# An antibody against a Rhodospirillales DUF6898 protein

An arginine stands on a loop near the start of our target, with a lysine right beside it. The target is a DUF6898 domain-containing protein from a Rhodospirillales bacterium, and our binder is an antibody Fv.

Target: MEYKNVKLRKVYFEFHQVGRARKCVAIDPITGREITMVCAPGYSVSALKKMAARKLAYVIWKDREKRRQT

Starting antibody: VH: EVQLVESGGGLVQPGGSLRLSCAASGFTFSRRFMSWVRQAPGKGLEWVATIDYRPSDTYYLDSVKGRFTISRDSSKNTLYLQMNSLRAEDTAVYYCAPLGSDDLGYWGQGTLVTVSS VL: DIQMTQSPSSLSASVGDRVTITCKASQNIDNYLAWYQQKPGKAPKTLIYLASFLQTGVPSRFSGSGSGTDFTLTISSLQPEDFATYFCLQYRSDKSTFGQGTKVEIK

Computed backbone of the complex, before any changes:
Amino acid sequence: MEYKNVKLRKVYFEFHQVGRARKCVAIDPITGREITMVCAPGYSVSALKKMAARKLAYVIWKDREKRRQT
Amino acid sequence: EVQLVESGGGLVQPGGSLRLSCAASGFTFSRRFMSWVRQAPGKGLEWVATIDYRPSDTYYLDSVKGRFTISRDSSKNTLYLQMNSLRAEDTAVYYCAPLGSDDLGYWGQGTLVTVSS
Amino acid sequence: DIQMTQSPSSLSASVGDRVTITCKASQNIDNYLAWYQQKPGKAPKTLIYLASFLQTGVPSRFSGSGSGTDFTLTISSLQPEDFATYFCLQYRSDKSTFGQGTKVEIK
């Protein structure tokens, strides 16, 4: 599994309050892909950004692997 | 299916203005790099401008800076290039593209801008 | 600004030949390099993104390699439909830059 090799030149983050949940959206503007993550309580903004960026890299890697094998 | 359609080109005198549009279908512009690329007759491809995630984060070819403005309207899924103070050397076919994208294999057909007396 | 230098500017080859086109960046661009194909009178299309990833629908005879400053597009067995001009693009910086193009003619 090589998703740690996905380079993200830029990642943008948005934080939203949706009802009682706080959500973090991470966006890669080159591919236009984004993910939404529920913000766990007790984590710093920096930690939440790292977690969301990691999820985004995984999604991008997974999409590329799917295209390569079809 | 993803499509990009450029429009708004035409014949214009030096010093004139045109506004180009690029309408997208099959994907959303609002959160990605979008670029204008031009090609003068018989010449290669030349990057013109890019708009980033935030509308204020824009980048321009030095020769067009101050004359051209890239923008977008996310509600219309449309990219724009406002071209002012046009010069003969701006004559080209203009394309819009999400440069470096992994989900768009084809560019649109472009729109021709001719700047001539 | 980052300059991209493509080699050669043009070439002639026979059907079945292996064709190699190179692109050199004036500074490190990691793997933020794309290759485009343009046929006469047509819009460009994407062949390769991130230096080595093949765009959907592009034949497997096309491949890309390299990182940093030196990049190569290879056509393993040239076909008649590959007559075209090929461009590299760096998109590492916010000001993207194309190479000058390589015209491939089939003998």

All structures here are models, and every effect on binding is a computer's judgement of the modelled interface, with nothing measured. Antibody residues carry H: or L: for the heavy or light chain, numbered sequentially along each, while target residues have no prefix.

That arginine is Arg9, and its neighbour is Lys10. Nearby are strands bearing Tyr12, Glu14 and Ile27, a loop from Pro29 to Thr31, and a helix bearing Arg64 and Arg67. We compare each design with the incumbent, the best so far.

## Around Ile30 and Arg64

We begin with H:Phe33 to Tyr, H:Ser101 to Asp, L:Tyr32 to Asn and L:Tyr49 to Trp. H:Phe33 lies against Arg9, Lys10, Pro29 and Ile30, and H:Ser101 grazes Ile30. L:Tyr32 leans on Arg9 and Ile30 and hydrogen-bonds to the backbone of Lys7 and Arg9, while L:Tyr49 has no stable partner.

Computed binding goes down. H:Tyr33 adds hydrogen bonds and L:Trp49 reaches Arg64, but L:Asn32 only brushes Arg9. That lost contact may outweigh the gains, though we cannot blame any single swap.

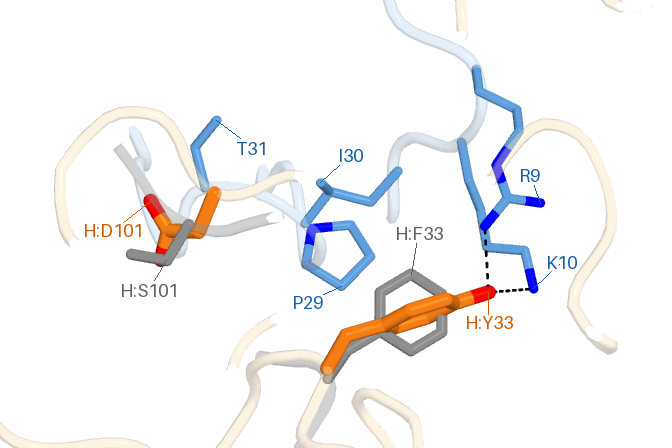
H:Phe33 to Tyr and H:Ser101 to Asp near Arg9, Lys10 and Pro29 to Thr31, with old side chains gray, new ones orange and target residues blue. Here and below, any dashes link polar atoms that lie close in one sampled model; some don't hold up in repeat predictions, and the text doesn't count them.

Now take L:Tyr91 to Val, in CDR-L3, where the ring rests on Ile30. Predicted binding is sharply reduced. The complex cannot be modelled reliably, so we have no new contacts to read. Plausibly, valine is too short to cover Ile30.

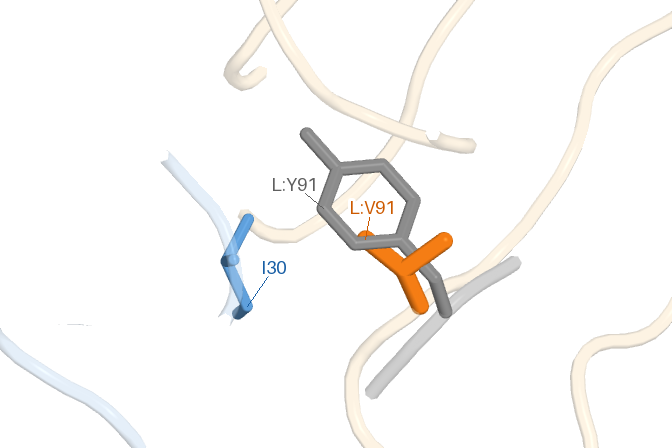
L:Tyr91 to Val beside Ile30.

Next is L:Leu50 to Val, in CDR-L2, where leucine just skims Arg64. The swap is predicted to be helpful, and this design becomes the incumbent. Valine settles against Arg64, and elsewhere H:Tyr59 gains a hydrogen bond to Lys10. A shorter side chain may let the helix sit more snugly.

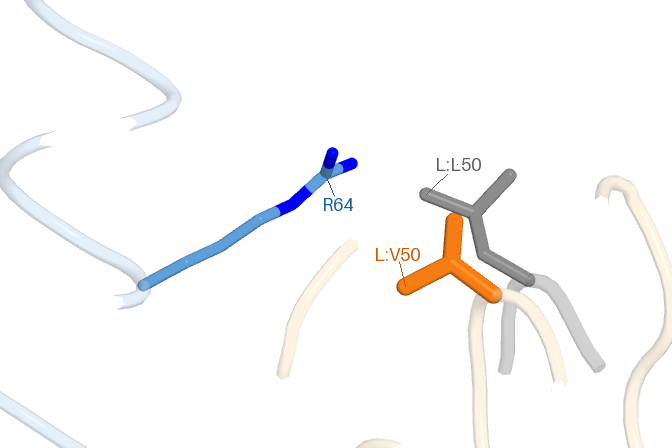
L:Leu50 to Val beside Arg64.

## The strands and the Thr31 loop

We try H:Arg32 to Val, in CDR-H1, where arginine hydrogen-bonds to the backbone of Thr31. This is predicted to be damaging. Valine makes only glancing contact from Pro29 to Gly32. Its side chain cannot donate a hydrogen bond, which probably explains the loss despite new bonds from the light chain.

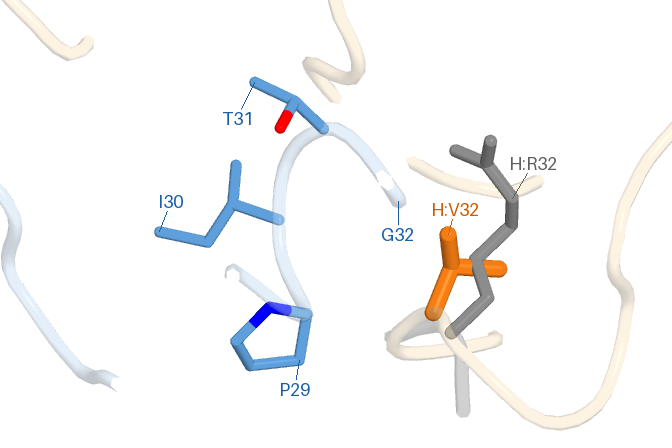
H:Arg32 to Val beside Pro29, Ile30, Thr31 and Gly32.

Consider H:Arg31 to Pro with H:Tyr59 to Asn. The arginine touches Ile27 and forms salt bridges with Glu14 and Glu34, and the tyrosine bonds to Lys10. Predicted binding is essentially unchanged, so the incumbent stays. Proline sits against Ile27 and Gly32, and asparagine loses touch. Neighbours seem to compensate, as H:Arg54 pairs with Glu14 and H:Asp57 with Lys10.

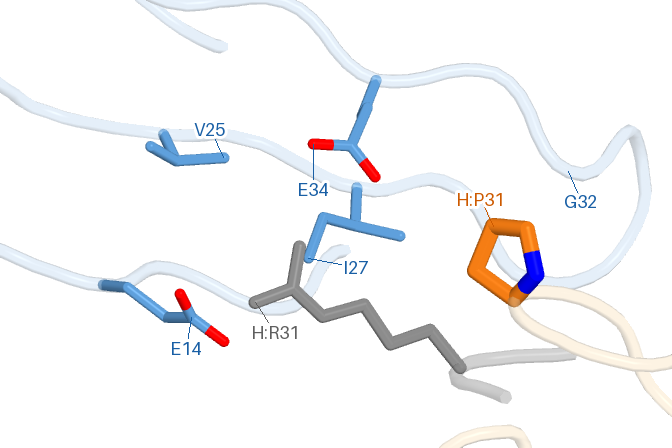
H:Arg31 to Pro near Glu14, Ile27, Gly32 and Glu34.

What about H:Tyr53 to Phe? This CDR-H2 tyrosine lies over Tyr12 and Ile27 and hydrogen-bonds to Glu14. The swap is predicted to be harmless, with no gain to carry forward. Phenylalanine keeps the nonpolar contacts and adds Pro29, suggesting that the hydroxyl is dispensable.

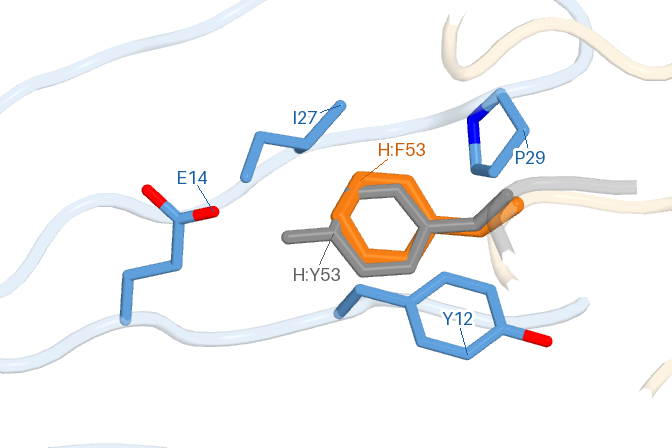
H:Tyr53 to Phe among Tyr12, Glu14, Ile27 and Pro29.

At the same spot we make H:Tyr53 to Leu, along with H:Asp102 to Glu in CDR-H3. The aspartate currently touches Thr31 and pairs with Arg64. Computed binding goes up, and both swaps enter the incumbent. Leucine covers Tyr12, Ile27 and Pro29, while glutamate keeps the aspartate's partners. A neater hydrophobic fit or a longer acidic reach could be responsible, but we cannot separate them.

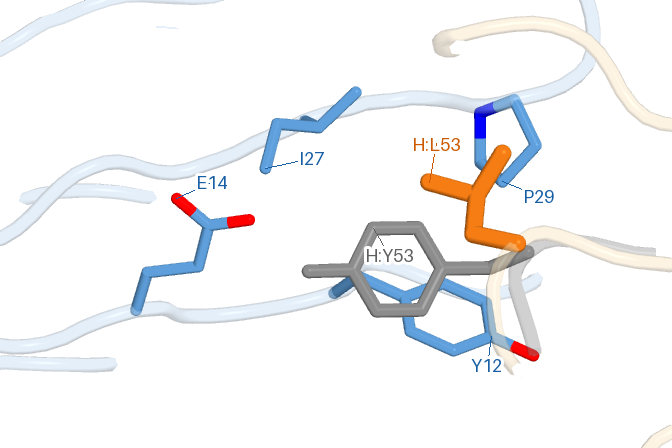
H:Tyr53 to Leu among Tyr12, Glu14, Ile27 and Pro29.

## Facing Arg9, Lys10 and Tyr12

Here we combine H:Arg32 to Lys, H:Asp52 to Leu, H:Glu102 to Lys and H:Asp103 to Gln. H:Arg32 rests on Thr31 and Gly32. H:Asp52 pairs with Arg9 and Lys10, hydrogen-bonds to Tyr12 and touches Pro29. H:Glu102 meets Thr31 and Arg64, and H:Asp103 has no lasting contact.

The combination is predicted to be severely harmful. H:Lys32 retains only Gly32, H:Leu52 makes no polar bonds, and H:Lys102 puts positive charge near Arg67. Stripping acids from a binder that faces so basic a surface is the likely problem.

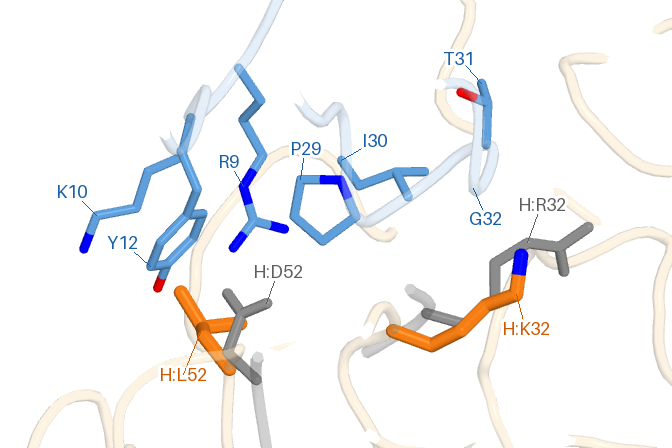
H:Asp52 to Leu and H:Arg32 to Lys near Arg9, Lys10, Tyr12 and Pro29 to Gly32.

In CDR-L3 we try L:Arg92 to Lys, where the arginine lies alongside Arg9. Computed binding holds about level, and the incumbent stands. Lysine hydrogen-bonds to Arg9 through backbone, and keeping the same charge may be why little changes.

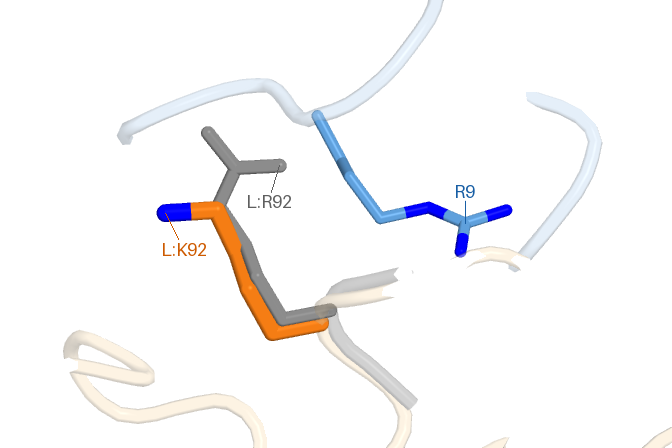
L:Arg92 to Lys beside Arg9.

Now H:Asp52 to Ile alone, at the residue bonded to Arg9, Lys10 and Tyr12. Predicted binding is reduced. Isoleucine touches Tyr12 and Pro29 but forms none of those bonds, and H:Leu53 slips off Pro29. This position appears to prefer a polar group.

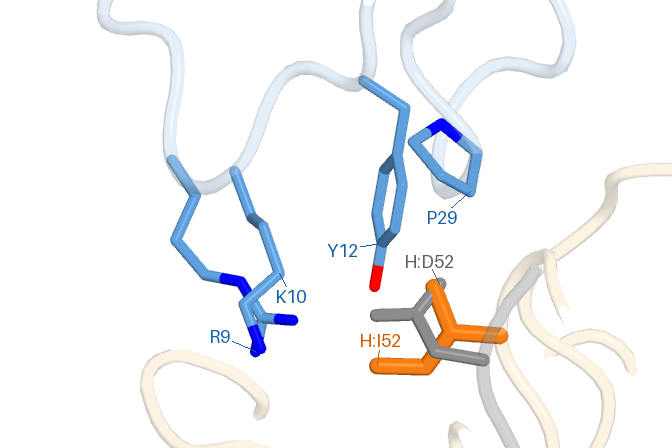
H:Asp52 to Ile among Arg9, Lys10, Tyr12 and Pro29.

The next design joins H:Phe33 to Glu, H:Asp52 to Ser, L:Tyr32 to Phe and L:Arg92 to Lys. H:Phe33 contacts Pro29 and Ile30, and H:Asp52 holds the bonds we just saw. L:Tyr32 meets Lys7, Arg9 and Ile30, with bonds to the loop's backbone, and L:Arg92 flanks Arg9.

Together they are predicted to be advantageous, giving a new incumbent. H:Glu33 takes over the salt bridge to Arg9 while keeping a backbone bond to Pro29, and H:Ser52 preserves the hydrogen bond to Tyr12. L:Phe32 lies along Lys7, Leu8 and Arg9, and L:Lys92 hardly reaches Arg9. Relocating the acid may be what helps, but the credit belongs to the set.

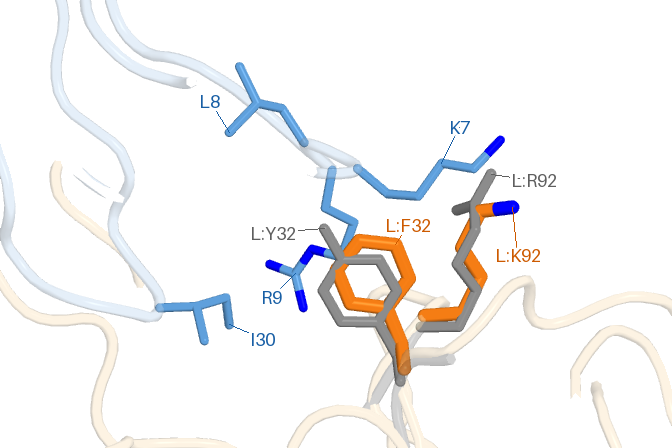
L:Tyr32 to Phe and L:Arg92 to Lys near Lys7, Leu8, Arg9 and Ile30.

We turn to H:Leu53 to Ile, on the patch of Tyr12, Ile27 and Pro29. It is predicted to be tolerated, without displacing the incumbent. Isoleucine lets go of Pro29 but still covers the other two, which seems sufficient.

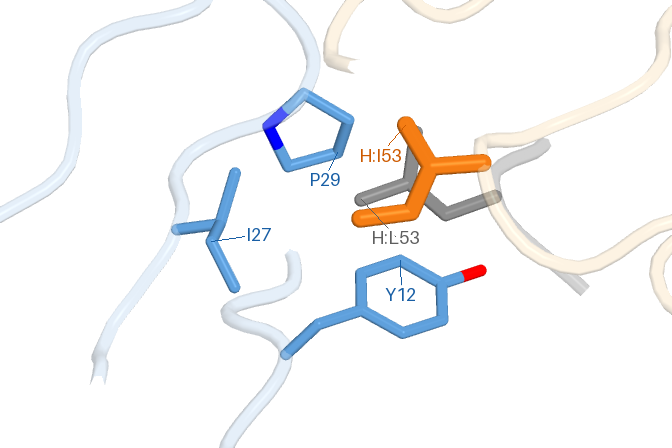
H:Leu53 to Ile beside Tyr12, Ile27 and Pro29.

Then comes L:Asp30 to Asn, in CDR-L1, where the aspartate rests against Lys7. Predicted binding is much the same, and we keep the aspartate. Asparagine only grazes Lys7, so this charge probably contributes little.

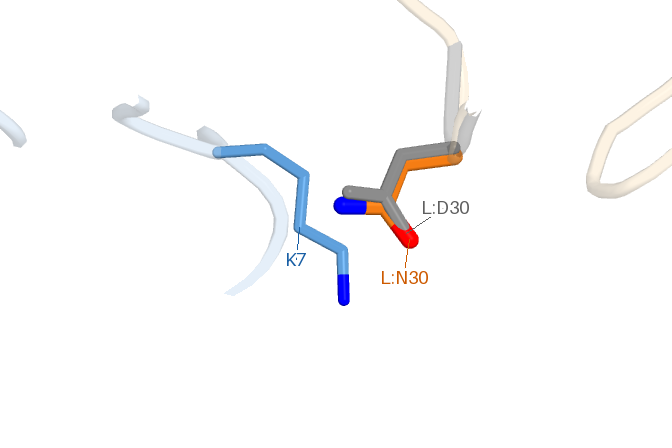
L:Asp30 to Asn beside Lys7.

With H:Glu33 to Asp, we shorten the acid that pairs with Arg9 and touches Pro29. Computed binding scarcely moves, and glutamate stays. Aspartate keeps those contacts and also pairs with Lys10, while H:Tyr59 loses its bond there. Either acid appears to serve.

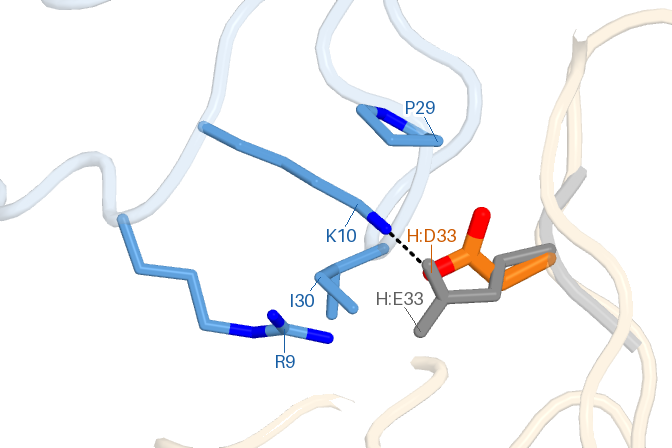
H:Glu33 to Asp among Arg9, Lys10, Pro29 and Ile30.

## From Tyr12 to the helix and Lys7

H:Leu53 to Tyr and H:Glu102 to Asp restore two starting residues. Leucine covers Tyr12, Ile27 and Pro29, and glutamate now touches Thr31 and bridges Arg64 and Arg67. Computed binding goes down. Tyrosine regains Glu14, but aspartate shifts to Arg33 and Arg67, and L:Tyr49 loses its bond to Arg67. This again favors leucine and glutamate as a pair, perhaps because the longer acid sits better against the helix.

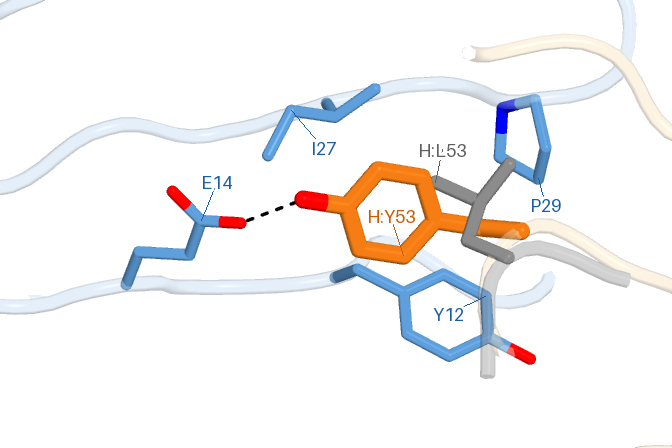
H:Leu53 to Tyr among Tyr12, Glu14, Ile27 and Pro29.

Now take H:Ser52 to Ala, H:Tyr59 to Trp, H:Leu99 to Ile and L:Asn31 to Phe. The serine hydrogen-bonds to Tyr12 and the tyrosine to Lys10, while the other two brush Ile30 and Lys7 respectively. The set is predicted to be damaging. Alanine and tryptophan keep contact but lose the hydrogen bonds, and the other replacements stay marginal. That fits a polar preference at H:52, without isolating it.

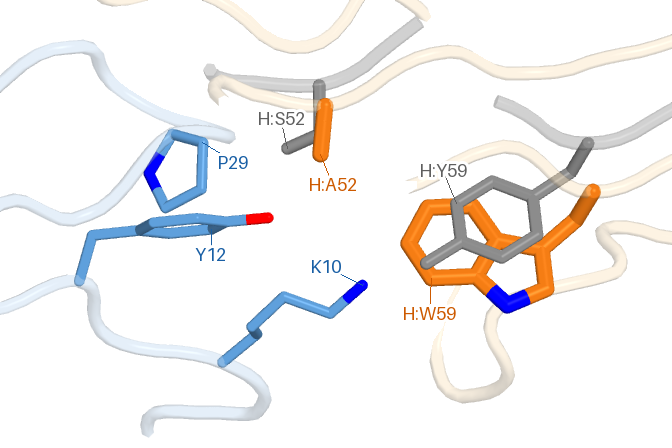
H:Ser52 to Ala and H:Tyr59 to Trp near Lys10, Tyr12 and Pro29.

In the framework we make L:Tyr49 to Asn, where tyrosine hydrogen-bonds to Arg67. Predicted binding is about unchanged, leaving the incumbent in place. Asparagine finds no steady partner, but L:Phe53 moves against Arg67 and may compensate.

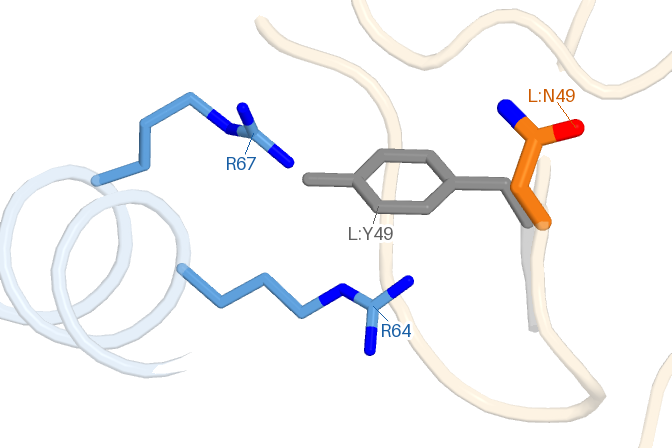
L:Tyr49 to Asn near Arg64 and Arg67.

We also try L:Phe32 to Ile, where the ring runs along Lys7, Leu8 and Arg9. The swap is predicted to be harmless and is not adopted. Isoleucine retains only Lys7, so the full ring seems optional, though new contacts from H:Arg32 may offset its loss.

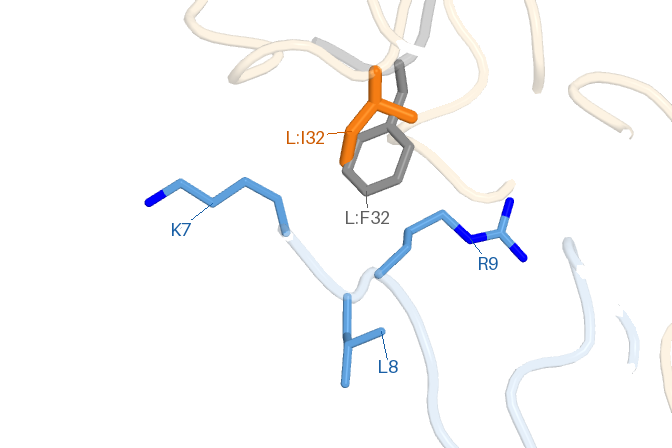
L:Phe32 to Ile beside Lys7, Leu8 and Arg9.

## What this target wants

The best design carries H:Glu33, H:Ser52, H:Leu53, H:Glu102, L:Phe32, L:Val50 and L:Lys92. Its predicted binding is greatly improved over the start, and its interface is modelled with confidence.

Final antibody: VH: EVQLVESGGGLVQPGGSLRLSCAASGFTFSRREMSWVRQAPGKGLEWVATISLRPSDTYYLDSVKGRFTISRDSSKNTLYLQMNSLRAEDTAVYYCAPLGSEDLGYWGQGTLVTVSS VL: DIQMTQSPSSLSASVGDRVTITCKASQNIDNFLAWYQQKPGKAPKTLIYVASFLQTGVPSRFSGSGSGTDFTLTISSLQPEDFATYFCLQYKSDKSTFGQGTKVEIK

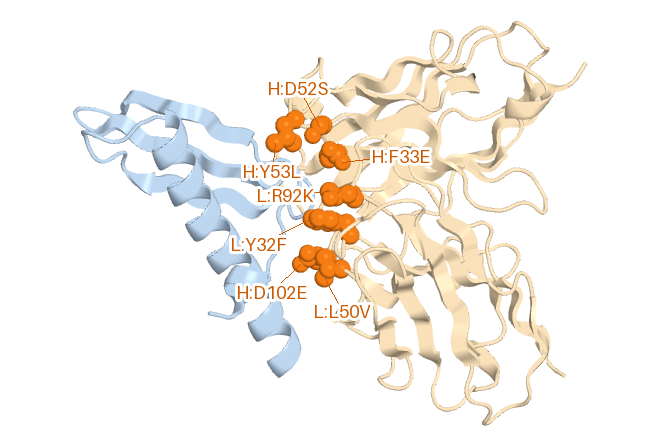
The final complex, with the target pale blue, the antibody pale orange and side chains that differ from the start as orange spheres.

The predictions favor acids facing the target's arginines: glutamate or aspartate at H:33 for Arg9, and glutamate at H:102 for Arg64 and Arg67. They favor a small hydrogen-bonding residue at H:52 for Tyr12, and arginine at H:32 for Thr31. For close packing, they favor tyrosine at L:91 over Ile30, valine at L:50 against Arg64, and leucine or isoleucine at H:53 over Tyr12 and Ile27. There is some latitude at L:30, L:32, L:49 and L:92.

The models caution against valine at L:91 or H:32, a nonpolar side chain at H:52 and, on evidence from combined swaps only, positive charge at H:102.